Interviewer: The target is a LysR family transcriptional regulator from Gammaproteobacteria: MDKLQDMRMFVAIVDNLSLVGAANQLGLSAATVTTRLKAIEQRYGVKLLQRTTRHISLTDSGAEYYRQCQQILEQVAELENVLTHQSDDVRGTIKISAPKDVAKQILLPLLSEFCTLYPNVTPQLNFHDHLFNVTERVWI

The starting nanobody, numbered sequentially like the target, is: QVQLQESGGGLVQAGGSLRLSCAASGSILGILDMGWYRQAPGKQREFVAISSRKNNIYAGSVKGRFTISRDNAKNTVYLQMNSLEPEDTAVYYCNVGTSKGGYWGQGTQVTVSA

Folding the sequences together gives this model.
């Protein structure tokens, strides 16, 4: 659960190009945003942003995390939309592509609970580590 | 399914400019972002720029020299590369992100001679 909020926070930082802007958008202090960003970077052992006094830019890992967060958050929103717009007879296939660590910790428990509630939903999952050997890939 | 067509690469002298284009076709309604990556020989692919719905975001190494832009009517992303240096020599790849996955172009070679 905390990891989805971390993803929302990181997307807000990038979308605002500002830690303060993200803090304001999310109703958090700037200190909280800074602390949580450092925690994410420590968890994965990477830097996600490069900051100067006046500028934020993305590292390679930050760009990948941003893109995956957007994809995951959009799919979570679609899943929640199914719940709010459907009767008890929810059916269909849900397609999810995400990095293995994020998917394992967040998406699988959520999907397991969802599929217990809605047994006619079929998940199709594609989990990956990251984008390597770009010249050997046709699509992800 | 999204198909990507890159163009605009080539050979240019240091200090010169190039403009890359990438047109997306197929199932384009779910596009969240479009961007550019590059890979020099013997190196890992690196991020260059992303045009999201809200902002244009750059790698530190190209900020101020490169400008990403997007024509949503044509589903085309551009990369204007100014003040090119030999270090910018790479295969440049277009990337498109959707809620269902990312898609990559085949790449276009950019070569900057001293």
């Amino acid at each position: 659960m905390d990891k989805l909020q971390d993803m929302r926070m990181f997307v807000a930082i990038v979308d605002n190009l500002s830690l303060v802007g993200a803090a304001n958008q999310l109703g958090l202090s700037a200190a909280t945003v800074t602390t949580r960003l450092k925690a994410i970077e420590q968890r994965y052992g990477v830097k996600l942003l490069q900051r100067t006094t006046r500028h934020i830019s993305l590292t390679d890992s930050g760009a990948e995390y941003y893109r995956q967060c957007q994809q995951i958050l959009e799919q979570v929103a679609e899943l929640e939309n199914v719940l709010t717009h459907q009767s008890d007879d929810v059916r269909g296939t849900i397609k999810i592509s995400a990095p293995k660590d994020v998917a394992k910790q967040i998406l699988l428990p959520l999907l397991s609970e969802f599929c217990t509630l809605y047994p006619n939903v079929t998940p199709q999952l594609n989990f990956h580590d990251h984008l390597f050997n770009v010249t050997e890939r046709v699509w992800i | 399914q999204v198909q990507l067509q890159e163009s605009g690469g080539g050979l240019v002298q240091a200090g010169g400019s190039l403009r890359l284009s990438c047109a997306a076709s197929g199932s384009i309604l779910g596009i969240l972002d479009m961007g550019w990556y590059r890979q020099a020989p013997g190196k890992q692919r690196e991020f260059v720029a992303i045009s999201s719905r809200k902002n244009n975001i750059y790698a530190g190494s190209v900020k101020g020299r490169f400008t990403i832009s997007r024509d949503n009517a044509k589903n085309t992303v551009y990369l204007q590369m100014n003040s090119l240096e030999p270090e910018d020599t790479a295969v440049y790849y277009c990337n498109v992100g959707t809620s269902k996955g990312g898609y990559w172009g085949q790449g276009t070679q950019v070569t900057v001679s001293a």

Designer: Every structure and binding outcome here is computed, not measured.

Interviewer: Consider D33E, N55P, Y58I and S99E. Binder Asp33 hydrogen-bonds to target Gln70, Asn55 to target Asp15's backbone and Ser99 to target Gln75, while Tyr58 grazes target Leu58. Does predicted binding rise, fall or hold?

Designer: It falls sharply. No reliable pose emerges, so I cannot single out a culprit.

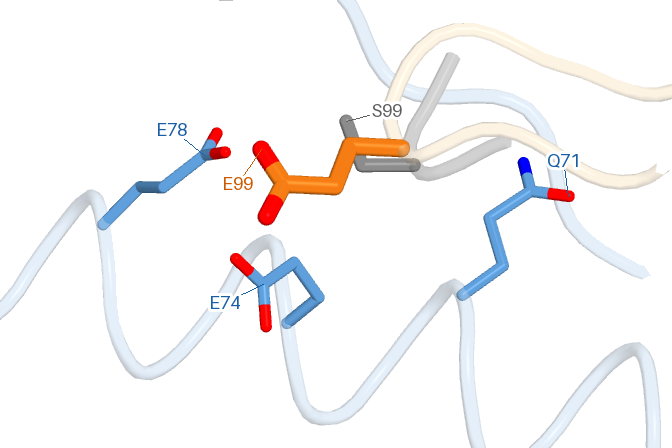
S99E overlaid on the earlier pose, old side chain gray and new orange, with target Gln71, Glu74 and Glu78 in blue. Here and below, any dashes link polar atoms that lie close in one sampled model; only those that persist from model to model count as bonds in the text.

Interviewer: Binder Leu32 and Asp33 both touch target Gln70. Do L32K and D33R strengthen or weaken the modelled complex?

Designer: They weaken it greatly, leaving its placement uncertain. The new positive charges may repel target Arg67.

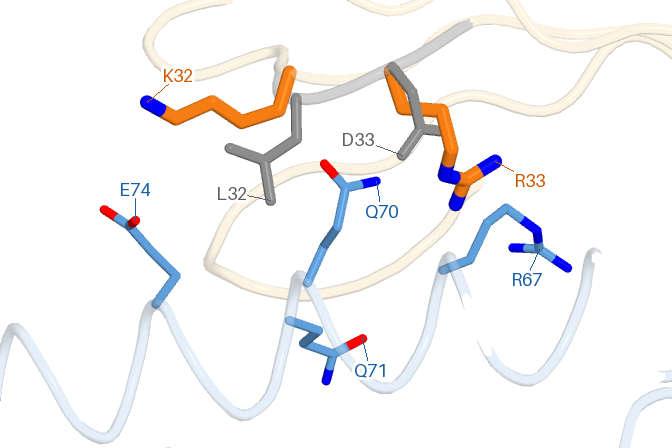
D33R and L32K overlaid on the earlier pose, with target Arg67, Gln70, Gln71 and Glu74.

Interviewer: D33E, N55Q, Y58S and G101D replace residues touching target Gln70 and Asp15 and grazing Leu58 and Gln71. Is this variant a stronger predicted binder?

Designer: No, far weaker, without a dependable pose. D33E recurs, but never alone, so its role is unclear.

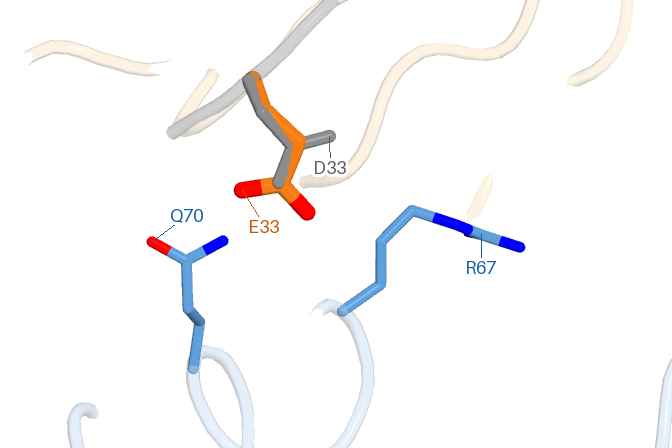
D33E overlaid on the earlier pose, with target Arg67 and Gln70.

Interviewer: Binder Leu32 rests against target Gln70, and binder Asn95 hydrogen-bonds to target Arg67. True or false: L32N with N95R is expected to favor binding.

Designer: False; it strongly disfavors it in prediction, with no convincing pose. Confronting target Arg67 with another arginine may contribute. The starting design remains the current lead.

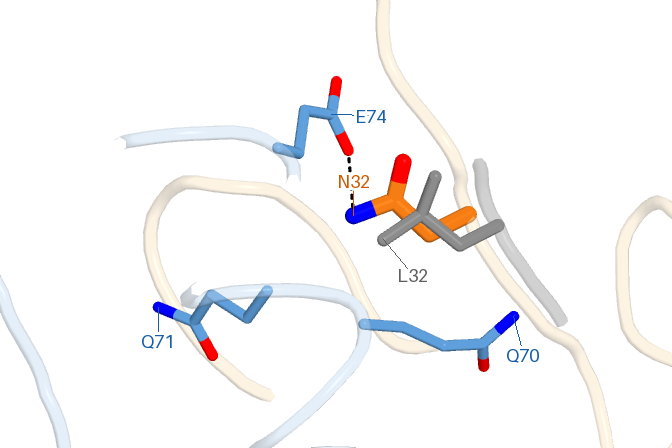
L32N with target Gln70, Gln71 and Glu74.

Interviewer: Consider D33Y and Y58N, at the CDR1 hydrogen bond to target Gln70 and the faint CDR2 contact with target Ser57 and Leu58. Do they raise, lower or preserve predicted binding?

Designer: They raise it, making this the current lead. The pose shifts: binder Tyr33 lies against target Arg67 and Gln70 and hydrogen-bonds to Gln71 on the same helix, while binder Asn58 bonds backbone to backbone with target Leu58. Either substitution could be responsible.

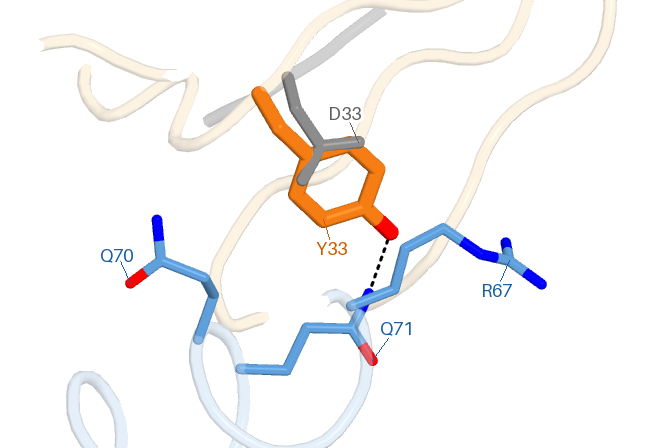
D33Y with target Arg67, Gln70 and Gln71.

Interviewer: Y33T removes that ring from target Arg67, Gln70 and Gln71. Does it strengthen or weaken the computed complex?

Designer: Neither, so tyrosine stays. Threonine only brushes the helix, but binder Gln44 and Asn95 gain packing against target Thr135 and Arg67, perhaps compensating.

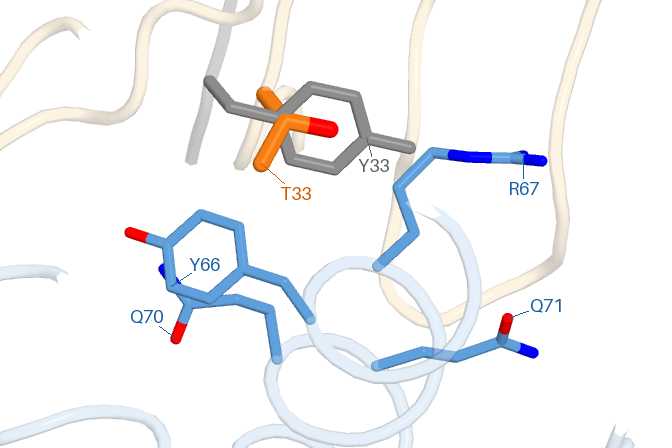
Y33T with target Tyr66, Arg67, Gln70 and Gln71.

Interviewer: Binder Ser52 hydrogen-bonds to target Asp15 and Tyr66, and binder Gly101's backbone to target Gln71. Is the S52P, G101R variant a stronger binder?

Designer: No, it is predicted weaker. Arginine keeps the backbone bond, but proline lacks serine's hydroxyl and loses both its bonds. The pose shifts and binder Asn55 leaves target Asp15, suggesting a disturbed CDR2.

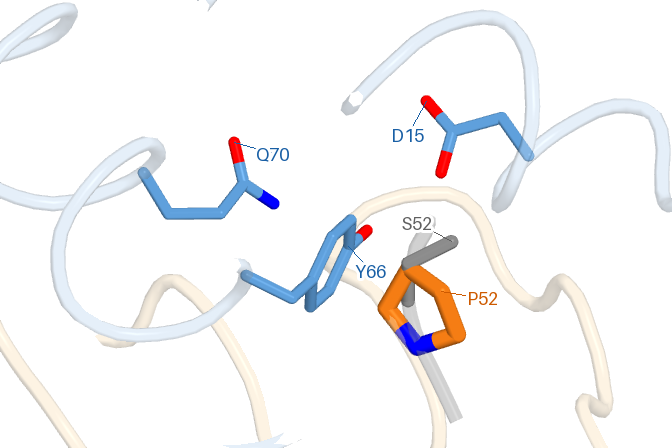
S52P with target Asp15, Tyr66 and Gln70.

Interviewer: Binder Gly102, in CDR3, hardly reaches target Gln71. True or false: G102D would favor binding over the current lead.

Designer: True, by prediction, and it is carried forward. The aspartate forms a salt bridge with target Arg67 and a hydrogen bond to target Gln71. Pairing opposite charges probably outweighs the hydrogen bonds lost by binder Asn95 and Thr98.

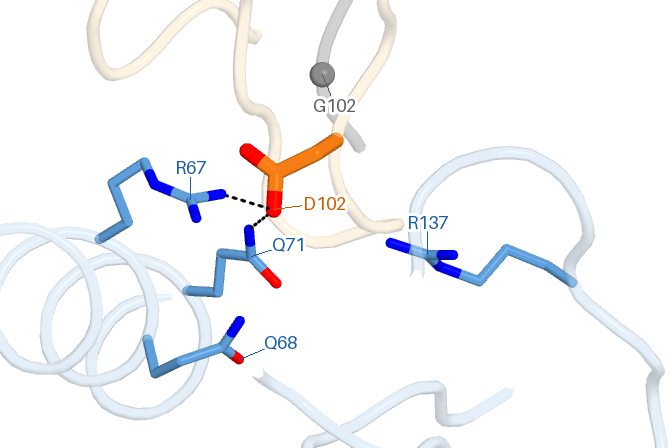
G102D with target Arg67, Gln68, Gln71 and Arg137.

Interviewer: Consider Y33R, I57A, K100P and G101N. On the binder, Tyr33 covers target Arg67, Ile57 meets a hydrophobic patch, Lys100 has no steady partner and Gly101 skims target Gln71. What happens to predicted binding?

Designer: It drops steeply, and no trustworthy pose remains. Arginine beside target Arg67 is a plausible cause, though not isolated.

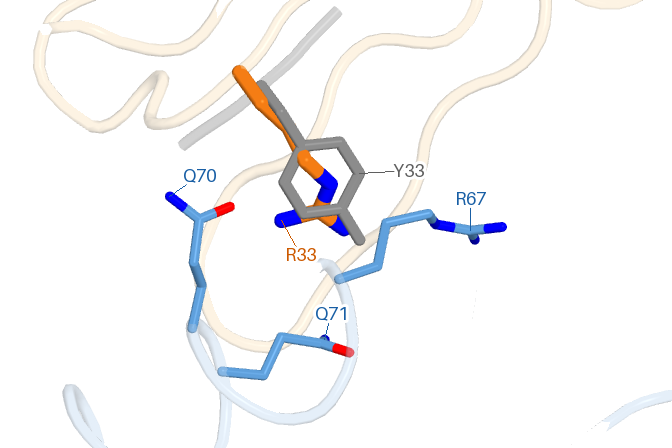
Y33R with target Arg67, Gln70 and Gln71.

Interviewer: Does I57A alone, trimming the side chain against target Val14, Leu17 and Leu58, strengthen or weaken the modelled complex?

Designer: Neither, and the current lead stands. Alanine touches only target Leu58, so covering the whole patch appears unnecessary.

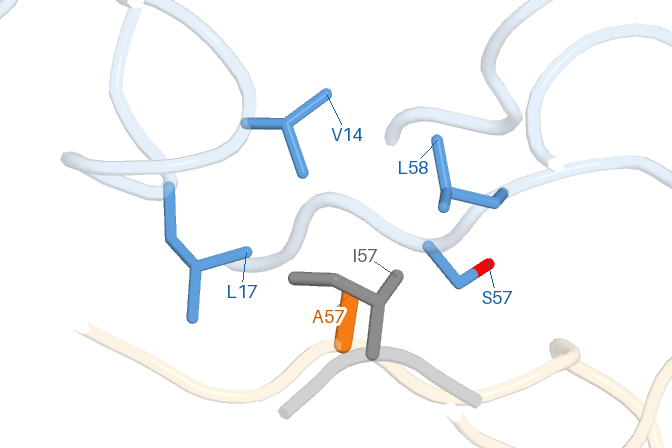
I57A with target Val14, Leu17, Ser57 and Leu58.

Interviewer: Binder Lys54 touches target Asp15, Ile57 covers that patch, Lys100 is free and Gly101 skims target Gln71. Is the K54L, I57M, K100P, G101I variant stronger?

Designer: No, it is expected to bind about as well, and is not kept. Methionine adds target Ser57, proline finds contacts including target Gln75, and isoleucine's backbone bonds to target Gln71. Hydrogen bonds lost by binder Ser52 and Ser99 may offset these gains.

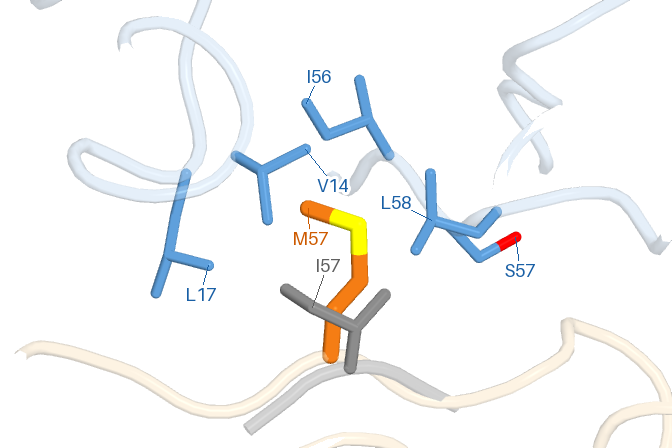
I57M with target Val14, Leu17, Ile56, Ser57 and Leu58.

Interviewer: Binder Ile50, in CDR2, sits against target Tyr66 and Arg67. True or false: I50V would favor binding.

Designer: False; it is predicted to disfavor it. Valine, one carbon smaller, keeps target Tyr66 but loses Arg67, so isoleucine's extra bulk probably fits this helix better.

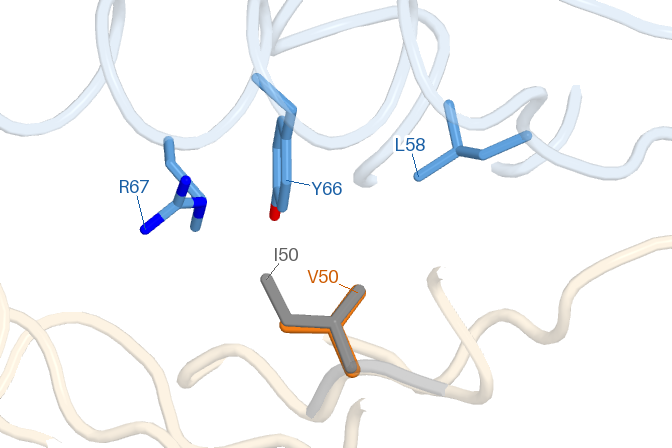
I50V with target Leu58, Tyr66 and Arg67.

Interviewer: Consider S52T, I57A, N58Y and S99N. On the binder, Ser52 bonds to target Tyr66, Ile57 covers the patch, Asn58 now only grazes the target strand, and Ser99 touches target Glu74, Gln75 and Glu78. Does computed binding rise, fall or hold?

Designer: It rises, and this becomes the current lead. Binder Thr52, Ala57 and Asn99 keep packing against target Tyr66, Leu58 and Glu74 respectively, while binder Tyr58 pairs backbones with target Leu58. Binder Tyr33, Tyr37 and Lys54 gain contacts with target Tyr66, Arg67 and Gln25. Other contacts disappear, so the benefit may reflect a better overall fit; no single substitution earns the credit.

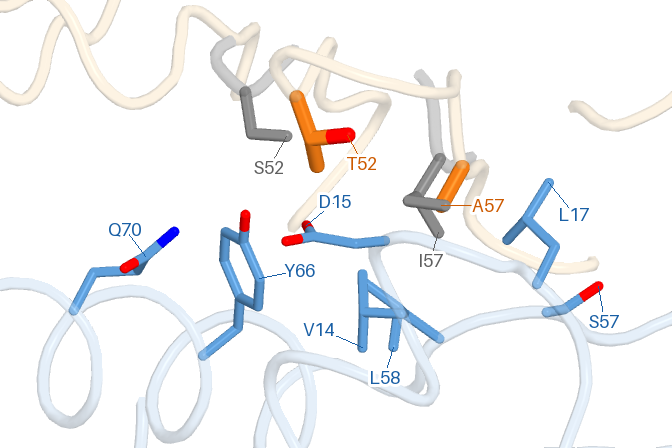
I57A and S52T with target Val14, Asp15, Leu17, Leu58 and Tyr66.

Interviewer: Do T52E and N99L, at those contacts with target Tyr66 and Glu74, strengthen or weaken the predicted complex?

Designer: They weaken it severely, with no settled pose. Glutamate might crowd target Tyr66 or repel target Asp15, though leucine could also contribute.

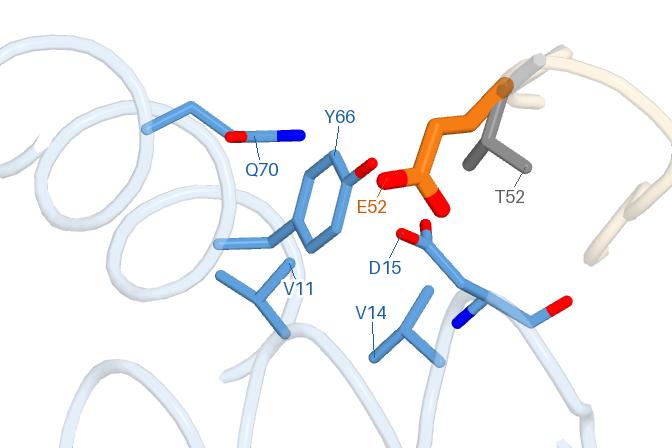
T52E overlaid on the earlier pose, with target Val14, Asp15, Tyr66 and Gln70.

Interviewer: Binder Leu32 touches target Glu74, Tyr33 spans the helix, Lys54 bonds to target Gln25 and Gly101 to target Gln71. Is the L32H, Y33L, K54H, G101T variant stronger?

Designer: No, it is predicted far weaker. Binder His32 has no stable contact, Leu33 retains only target Tyr66 and Arg67, and binder His54 and Thr101 lose those bonds. Binder Tyr37 and Trp104 also stop packing against target Arg67, suggesting a looser hold on the helix.

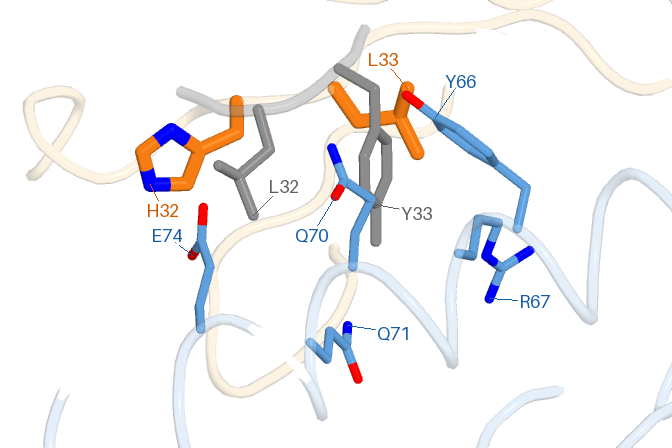
Y33L and L32H with target Tyr66, Arg67, Gln70, Gln71 and Glu74.

Interviewer: Binder Gly101 bonds through its backbone to target Gln71. True or false: G101N alone would favor binding.

Designer: False; modelled binding declines. That bond survives, and binder Lys54 loses target Gln25 while other contacts form. The contacts don't clearly explain it.

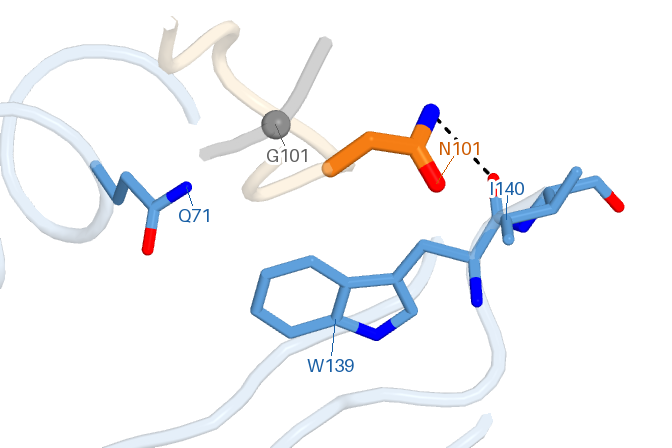
G101N with target Gln71, Trp139 and Ile140.

Interviewer: Consider L32M, Y33G, N56G and A57E. Binder Leu32 and Tyr33 hold the helix, Asn56 brushes target Leu17 and Ala57 meets target Leu58. Is predicted binding raised, lowered or preserved?

Designer: Greatly lowered, with no credible pose. Glutamate beside a hydrophobic patch, or two flexible glycines, could be responsible.

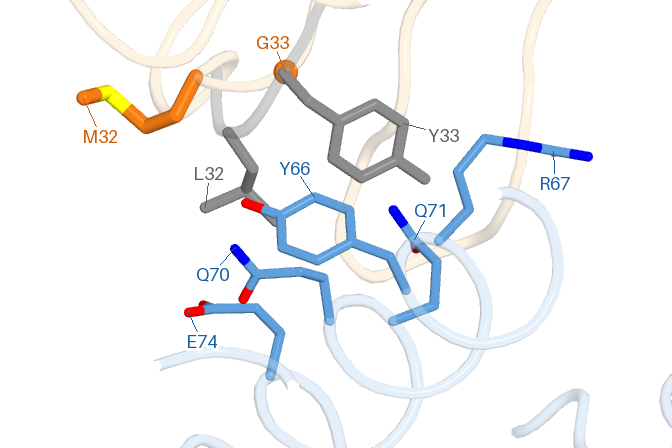
Y33G and L32M overlaid on the earlier pose, with target Tyr66, Arg67, Gln70, Gln71 and Glu74.

Interviewer: Which design comes out best?

Designer: The one carrying D33Y, S52T, I57A, S99N and G102D, predicted to bind far better than the start, with a confidently modelled interface: QVQLQESGGGLVQAGGSLRLSCAASGSILGILYMGWYRQAPGKQREFVAISTRKNNAYAGSVKGRFTISRDNAKNTVYLQMNSLEPEDTAVYYCNVGTNKGDYWGQGTQVTVSA

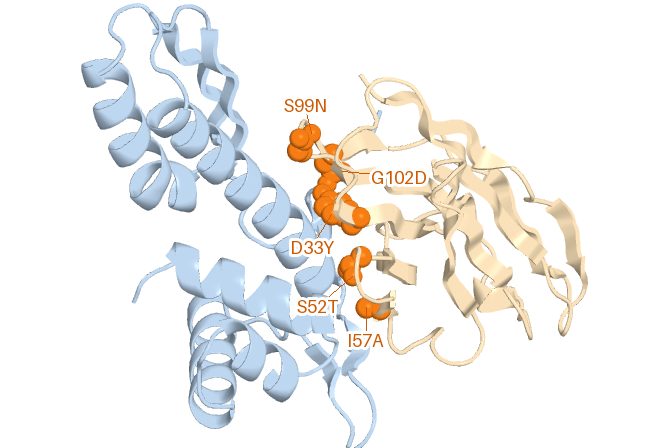
The final complex, target pale blue and binder pale orange, with substituted side chains as orange spheres.

Interviewer: What does this target want from a binder?

Designer: The predictions favor surrounding the target helix from Tyr66 to Glu74, especially Arg67. Single substitutions support three binder choices: Asp102 for a salt bridge, Ile50 over valine for packing, and Gly101 over asparagine. Binder position 33 suits tyrosine, though threonine does about as well. Less directly, the predictions favor binder Leu32 and a small hydroxyl side chain at 52.

Near target Leu58, binder Phe47 supplies packing, position 58 bonds through its backbone, and position 57 accepts small or larger nonpolar side chains.

The predictions discourage positive charge facing target Arg67, proline or glutamate at binder 52, and glutamate at binder 57, although those warnings all come from combined substitutions.